The binder covered a helical surface of a Tlp homolog from Eubacteriales, where a small patch of isoleucine and leucine side chains lay beside a histidine, several acidic residues and some lysines. The binder was a nanobody (VHH) of 119 residues, numbered here sequentially along its chain. All the structures and outcomes that follow were computed with a structural model and have not been verified by measurement.

Target sequence: MKNKPDDRTNNAARIQHNITNTIENIHRADEMIEETSDDNMRRTLEEKNKRREEALKGMKSEMKDETIARENGYK

Starting nanobody sequence: QVQLVESGGGLVQAGGSLRLSCTASGRTDSIKRMAWFRQAPGKEREFLATVYWDDGTTYYMDSVKGRFTISRDKGKNTVYLQMDSLKPEDTAVYYCTAREWGSGATTYWGQGTQVTVSS

Predicted structure:
Amino acid sequence: MKNKPDDRTNNAARIQHNITNTIENIHRADEMIEETSDDNMRRTLEEKNKRREEALKGMKSEMKDETIARENGYK
Amino acid sequence: QVQLVESGGGLVQAGGSLRLSCTASGRTDSIKRMAWFRQAPGKEREFLATVYWDDGTTYYMDSVKGRFTISRDKGKNTVYLQMDSLKPEDTAVYYCTAREWGSGATTYWGQGTQVTVSS
Repeated sequence: MKNKPDDRTNNAARIQHNITNTIENIHRADEMIEETSDDNMRRTLEEKNKRREEALKGMKSEMKDETIARENGYK
Repeated sequence: QVQLVESGGGLVQAGGSLRLSCTASGRTDSIKRMAWFRQAPGKEREFLATVYWDDGTTYYMDSVKGRFTISRDKGKNTVYLQMDSLKPEDTAVYYCTAREWGSGATTYWGQGTQVTVSS
């Protein structure tokens, strides 16, 4: 049995923080891609960004579900 | 090929507002997202905000969230940055970027527009 307060009110903030970090990393990597002359590094960063954009999609869906739960009064 | 032209920079007093525009031309049907960066003298370039072109989804860094608003007008191929509650530390050259769809896609950069916020 968990003995801590309900932190559903902080779950949206946690998801948003992860979204913000992910989008920052995408754009930091875009910048590095333009600056590097190393083809292997460029390819690696592009693949990481592809996965990051997939993760954004999942986190956006998770944020939407959290918003719906709050509006329906599930706490 | 995508060309980007920024405009709307200038001198503004602290607490003021300024609206930047960036118009894309060329092969604009390949744009995935557009973004704003800035670079202050002696500092590394800083990502600020982005908008995904098809669905209009926006993301902001914490440093500008609540003060800056990114928006787009697909009909004009233009992205905007509305900057409110400006501070002297917002002084920088502001750059517009466009990222294309696809693996190996290019990020295009504008030449930048100067924003100076006086105290």

In the starting model, the nanobody's Phe47, Thr50 and Tyr59 lay against the target's Ile23, with Tyr59 also reaching Ile19 and Leu56. Arg33 of CDR1 hydrogen-bonded to the target's His27 and formed salt bridges with its Asp30 and Glu53, while the framework residue Arg45 paired with the target's Glu31. Each round was compared with the baseline, the best design up to that point.

Round 1 combined R99I and T107V in CDR3, and predicted binding was much weaker. Arg99 had only grazed the target's Asp30, Glu34 and Glu46, while Thr107 had rested on Glu34 and hydrogen-bonded to it through the backbone. The variant could not be placed reliably on the target, so its contacts were unknown. Removing a positive charge near acidic residues may have been costly, but the two edits could not be separated.

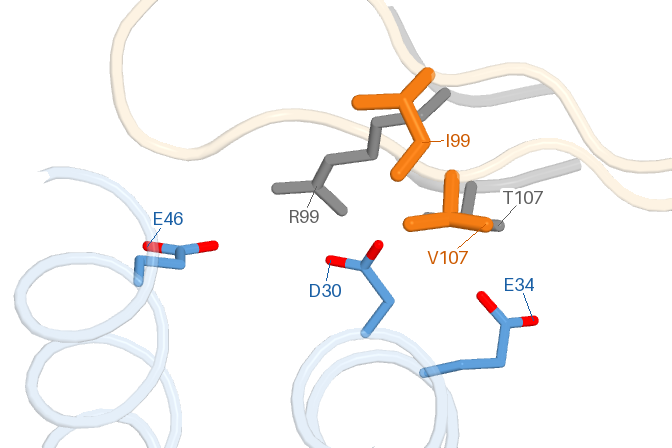
R99I and T107V near the target's Asp30, Glu34 and Glu46, with old side chains in gray, new ones in orange and target residues in blue. Dashes in these pictures mark polar contacts in a single prediction; the discussion ignores those that don't recur across predictions.

In round 2, K32Y in CDR1 together with T107V was computed to be strongly unfavorable. Lys32 had formed a salt bridge with the target's Glu53, which a neutral tyrosine cannot reproduce. Again no dependable binding geometry emerged. Since both rounds had included T107V, neither showed what it did alone.

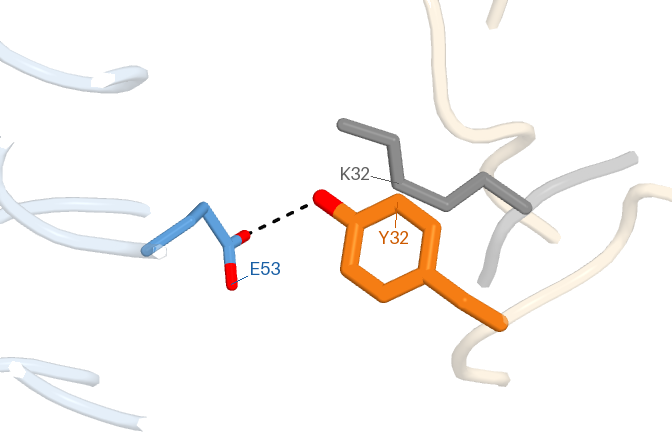
K32Y beside the target's Glu53.

Round 3 tested T57W in CDR2, which the calculation heavily disfavored. Thr57 had hydrogen-bonded to the target's Lys60. A much bulkier indole ring might have disrupted that contact or crowded the interface, although the variant's position was too uncertain to tell.

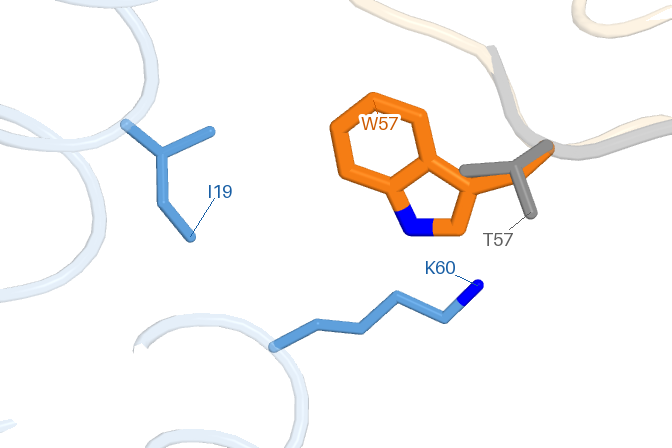
T57W, with the variant laid onto the earlier design's pose, near the target's Ile19 and Lys60.

With Y52S in round 4, predicted binding became far weaker. Tyr52 of CDR2 had hydrogen-bonded to the target's Glu53, and without it the model found no convincing complex. Serine also carries a hydroxyl, but probably held it too close to the backbone to span the same distance.

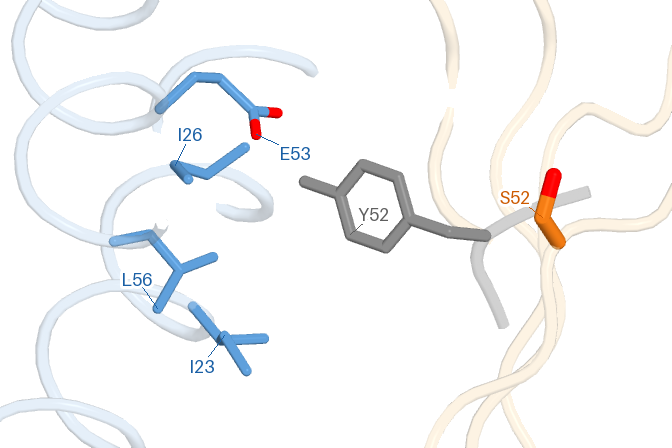
Y52S with the target's Ile23, Ile26, Glu53 and Leu56.

Round 5 introduced W101S and S103D in CDR3, and predicted binding was stronger. Position 101 made no lasting contact with the target as either tryptophan or serine. Ser103 had just brushed the target's Glu46, whereas Asp103 formed a salt bridge with its Lys50. This new charge pair was a plausible source of the gain, though losing the tryptophan could also have changed the loop's shape. Both edits entered the baseline.

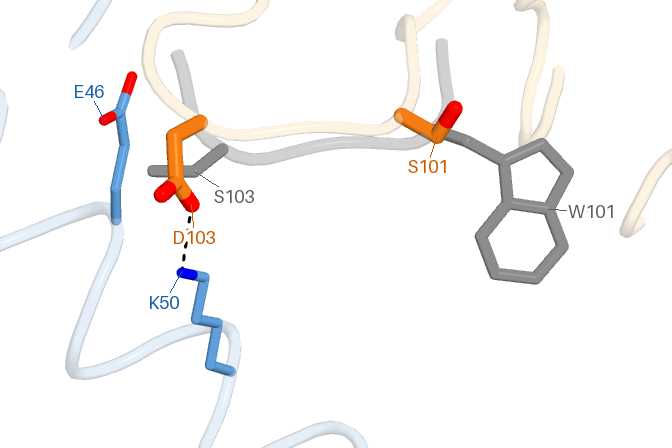
S103D and W101S, shown with the target's Glu46 and Lys50.

The combination of T50I, Y52G and D103Y in round 6 was computed to be highly unfavorable. Thr50 had packed against the target's Ile23 and His27 and hydrogen-bonded to the histidine, Tyr52 had engaged Glu53, and Asp103 had paired with Lys50. Each edit removed the polar group behind one of these interactions. No reliable pose remained, and the loss could not be assigned to any one edit.

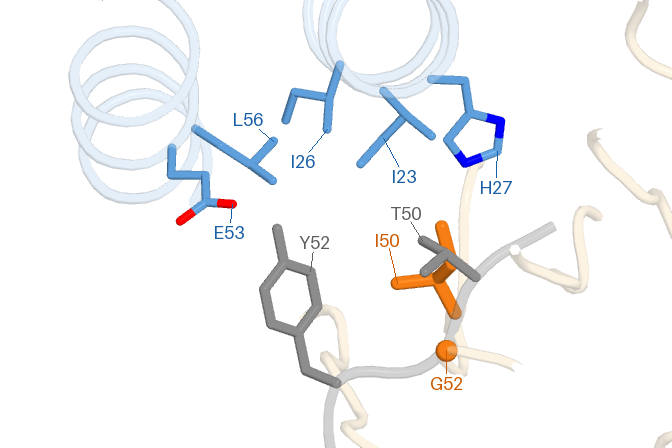
T50I and Y52G near the target's Ile23, His27 and Glu53.

Round 7 paired K32N with T107Y, and predicted binding fell sharply. Asparagine lacked the charge with which Lys32 had bridged to the target's Glu53. Thr107, which in this baseline only skimmed the target's Asp30, gave way to a large ring. Either lost attraction or crowding could explain why the variant had no well-defined position.

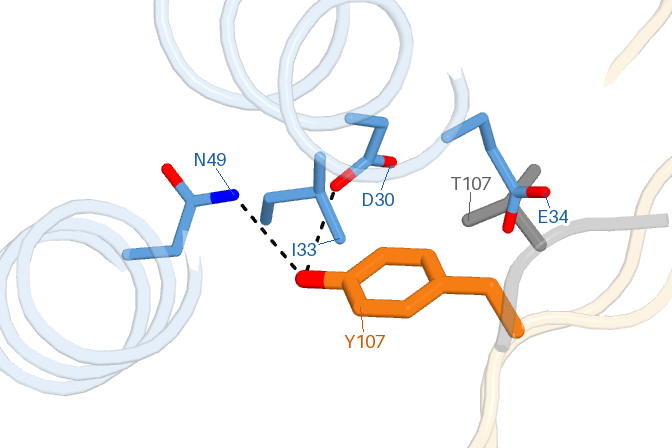
T107Y among the target's Asp30, Ile33, Glu34 and Asn49.

In round 8, the calculation strongly disfavored Y59S. Tyr59 of CDR2 had spread across the target's Ile19, Ile23, Leu56 and Lys60, and had also hydrogen-bonded to the lysine. The variant gave no trustworthy complex, probably because serine was too small and polar to cover this largely hydrophobic patch.

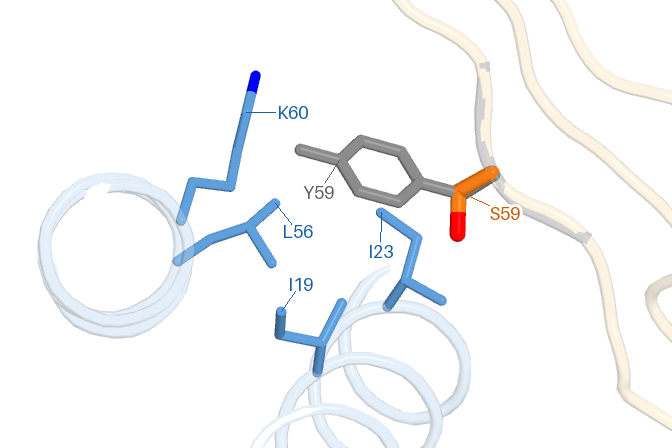
Y59S, superimposed on the earlier design's pose, with the target's Ile19, Ile23, Leu56 and Lys60.

Round 9 applied Y52S to the current baseline, and predicted binding was again much weaker. Here Tyr52 had both packed against the target's Glu53 and hydrogen-bonded to it. The variant's placement was uncertain, as in round 4, suggesting that the edited CDR3 could not make up for the missing tyrosine.

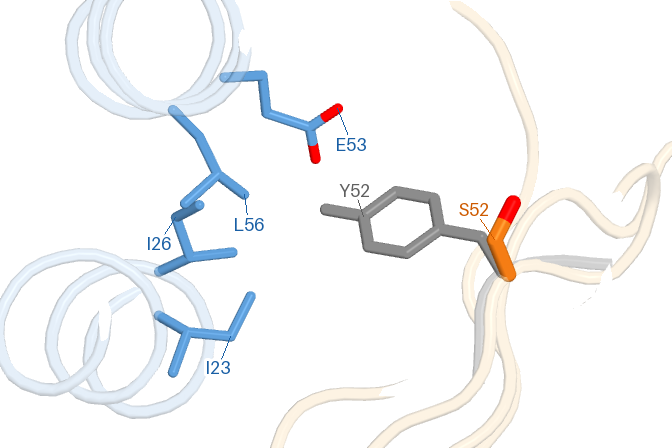
Y52S, overlaid on the earlier design's pose, near the target's Ile23, Ile26, Glu53 and Leu56.

T58K, in round 10, left predicted binding essentially unchanged. Although position 58 lay in CDR2, neither threonine nor lysine there kept contact with the target. Neighboring side chains on a strand usually point in opposite directions, so a residue next to an important contact can matter little. The edit was not kept.

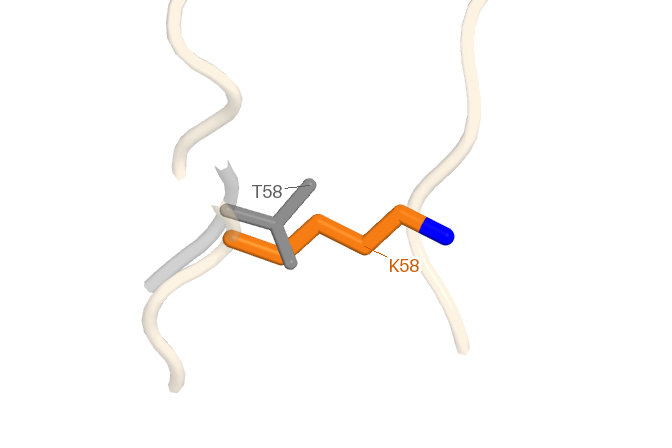
T58K, with no target residue close enough to be drawn.

Round 11 brought together T57I and Y59F, which were computed to be very unfavorable. Thr57 had only lightly touched the target's Lys60, while Tyr59 had hydrogen-bonded to it and covered the hydrophobic patch. Phenylalanine retained the ring, but both edits removed a hydroxyl, and the model could not settle on a pose. The lost hydrogen bond may have mattered, though an effect of the isoleucine was also possible.

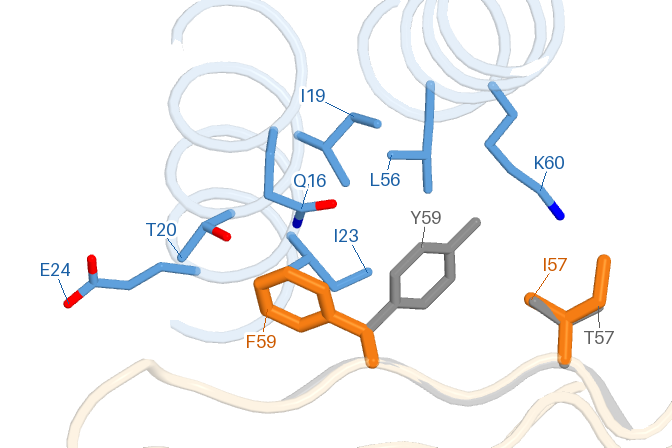
Y59F and T57I, placed on the earlier design's pose, with target residues including Ile19, Ile23, Leu56 and Lys60.

In round 12, D29F, A105P and T107V were jointly favored by the calculation. Position 29 in CDR1 had no persistent target contact before or after. In CDR3, Pro105 packed against the target's Glu46 and Val107 against its Asp30, where alanine and threonine had made only glancing contact. Elsewhere, the nanobody's Phe47 lost its packing on the target's Glu24.

The closer fit may have helped, as might a loop stiffened by proline or the removal of a negative charge facing an acid-rich target. No edit could be credited alone, but Val107, present in two disfavored variants, was evidently compatible with a favored one. All three edits were carried forward.

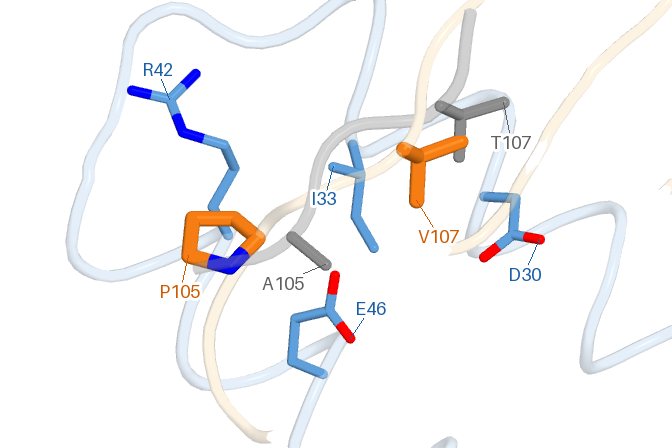
T107V and A105P near the target's Asp30, Ile33, Arg42 and Glu46.

Round 13 tried Y59S on this new baseline, and predicted binding was far weaker. Tyr59 had no longer been hydrogen-bonded to the target's Lys60, but had still packed against it and against Ile19, Ile23 and Leu56. That serine once more left the pose unresolved suggested that the ring's coverage mattered in its own right.

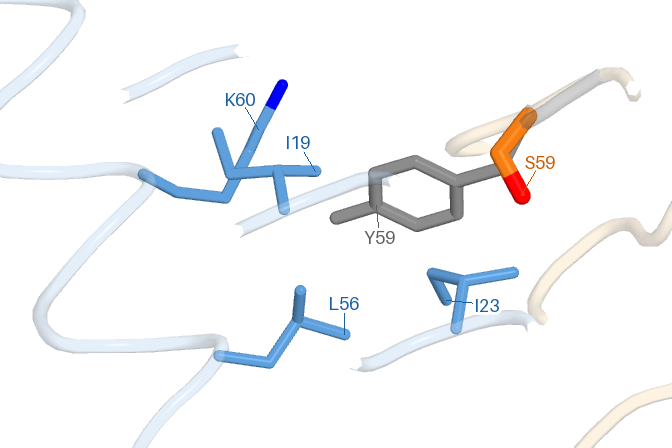
Y59S, set onto the earlier design's pose, facing the target's Ile19, Ile23, Leu56 and Lys60.

Round 14 combined K32G, R33S and D103N, and was computed to be strongly unfavorable. Lys32 had lain against the target's Glu53, and Arg33 had linked its His27, Asp30 and Glu53; neither replacement stayed in contact. Asn103 merely grazed the target's Lys50, where aspartate had made a salt bridge.

The changes spread beyond the edited positions. The nanobody's Arg45 lost its salt bridges to the target's Glu31 and Glu35, and Tyr59 left Leu56. A new salt bridge from Arg99 to the target's Glu53 and new packing of Tyr52 on its Lys60 apparently did not offset the loss of so much charge pairing.

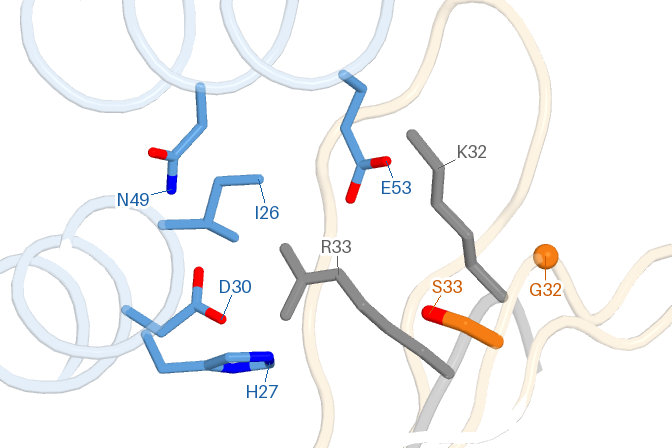
R33S and K32G with the target's Ile26, His27, Asp30, Asn49 and Glu53.

With Y59I, P105Y and V107H in round 15, predicted binding weakened greatly. Tyr59 had covered the target's hydrophobic patch, and Pro105 and Val107 had fitted against its Glu46 and Asp30. Isoleucine was nonpolar but lacked tyrosine's reach, while the CDR3 edits put aromatic rings where compact side chains had been. With no credible pose, their separate effects remained unknown.

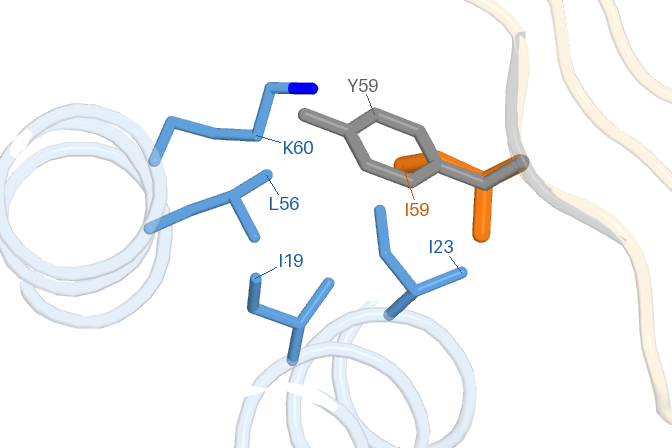
Y59I, mapped onto the earlier design's pose, with the target's Ile19, Ile23, Leu56 and Lys60.

Round 16 returned to T57W, and predicted binding was stronger. Thr57 had scarcely reached the target's Lys60, whereas Trp57 packed against Ile19, Ile23, Leu56 and Lys60. The nanobody's Tyr59 exchanged its contact with the target's Ile19 for one with Thr20, and Asp55 gained a salt bridge to Lys60. Thr50 lost its packing on the target's Ile23 and its hydrogen bond to His27.

The broad indole probably helped by covering the hydrophobic patch. Yet the same edit had been heavily disfavored in round 3, so its effect depended on the rest of the nanobody. Thr57 had a hydrogen bond to lose in the starting design and little to lose here, which may have been part of the difference. The edit was retained.

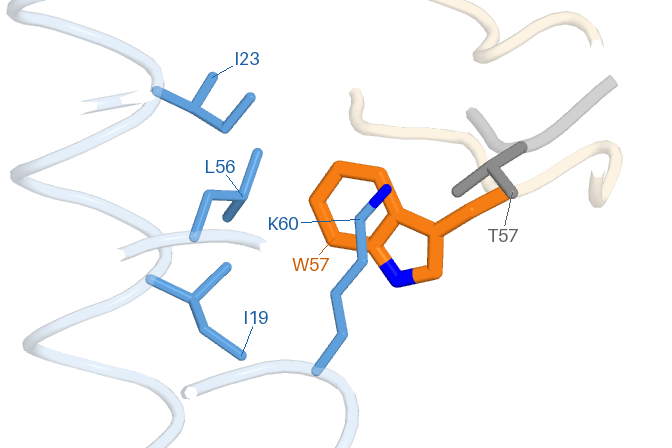
T57W with the target's Ile19, Ile23, Leu56 and Lys60.

The round 16 design was the best overall, carrying D29F, T57W, W101S, S103D, A105P and T107V. Its predicted binding was much stronger than that of the starting nanobody, although confidence in the modelled interface was only moderate.

Final nanobody sequence: QVQLVESGGGLVQAGGSLRLSCTASGRTFSIKRMAWFRQAPGKEREFLATVYWDDGWTYYMDSVKGRFTISRDKGKNTVYLQMDSLKPEDTAVYYCTARESGDGPTVYWGQGTQVTVSS

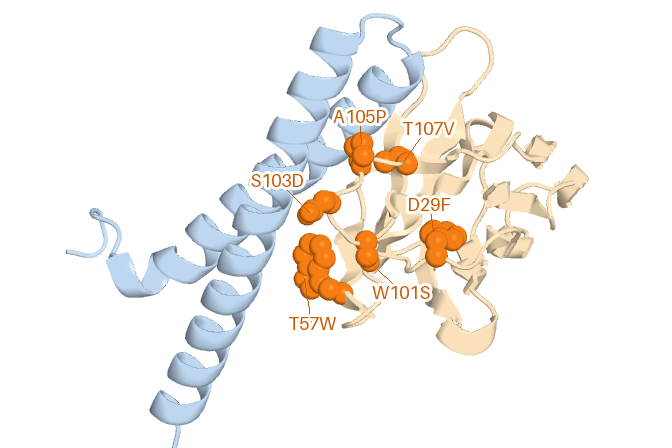
The whole final complex, with the target in pale blue, the nanobody in pale orange and side chains that differ from the start as orange spheres.

The predictions favored aromatic cover for the target's hydrophobic patch: the binder's Trp57 over Ile19, Ile23, Leu56 and Lys60, and Tyr59 over Thr20 and Ile23. Tryptophan at 57 was favored only after the CDR1 and CDR3 edits were in place. The binder's Tyr52 supplied a long-reaching hydroxyl for the target's Glu53, while Phe37, Phe47 and Thr50 lay against His27.

Around this core, the favored designs matched the target's charges. The binder's Arg33 paired with Asp30 and Glu53, with Lys32 alongside, and Arg45 paired with Glu31, Glu34 and Glu35. Its Asp55 and Asp103 met the target's Lys60 and Lys50, and compact Pro105 and Val107 fitted against Glu46 and Asp30. The clearest changes to avoid, according to the predictions, were those that shrank the binder's Tyr52 or Tyr59 to serine. Variants that removed charge at 32, 33, 99 or 103, or placed aromatic rings at 105 or 107, were also disfavored, although those edits were tested only in combination.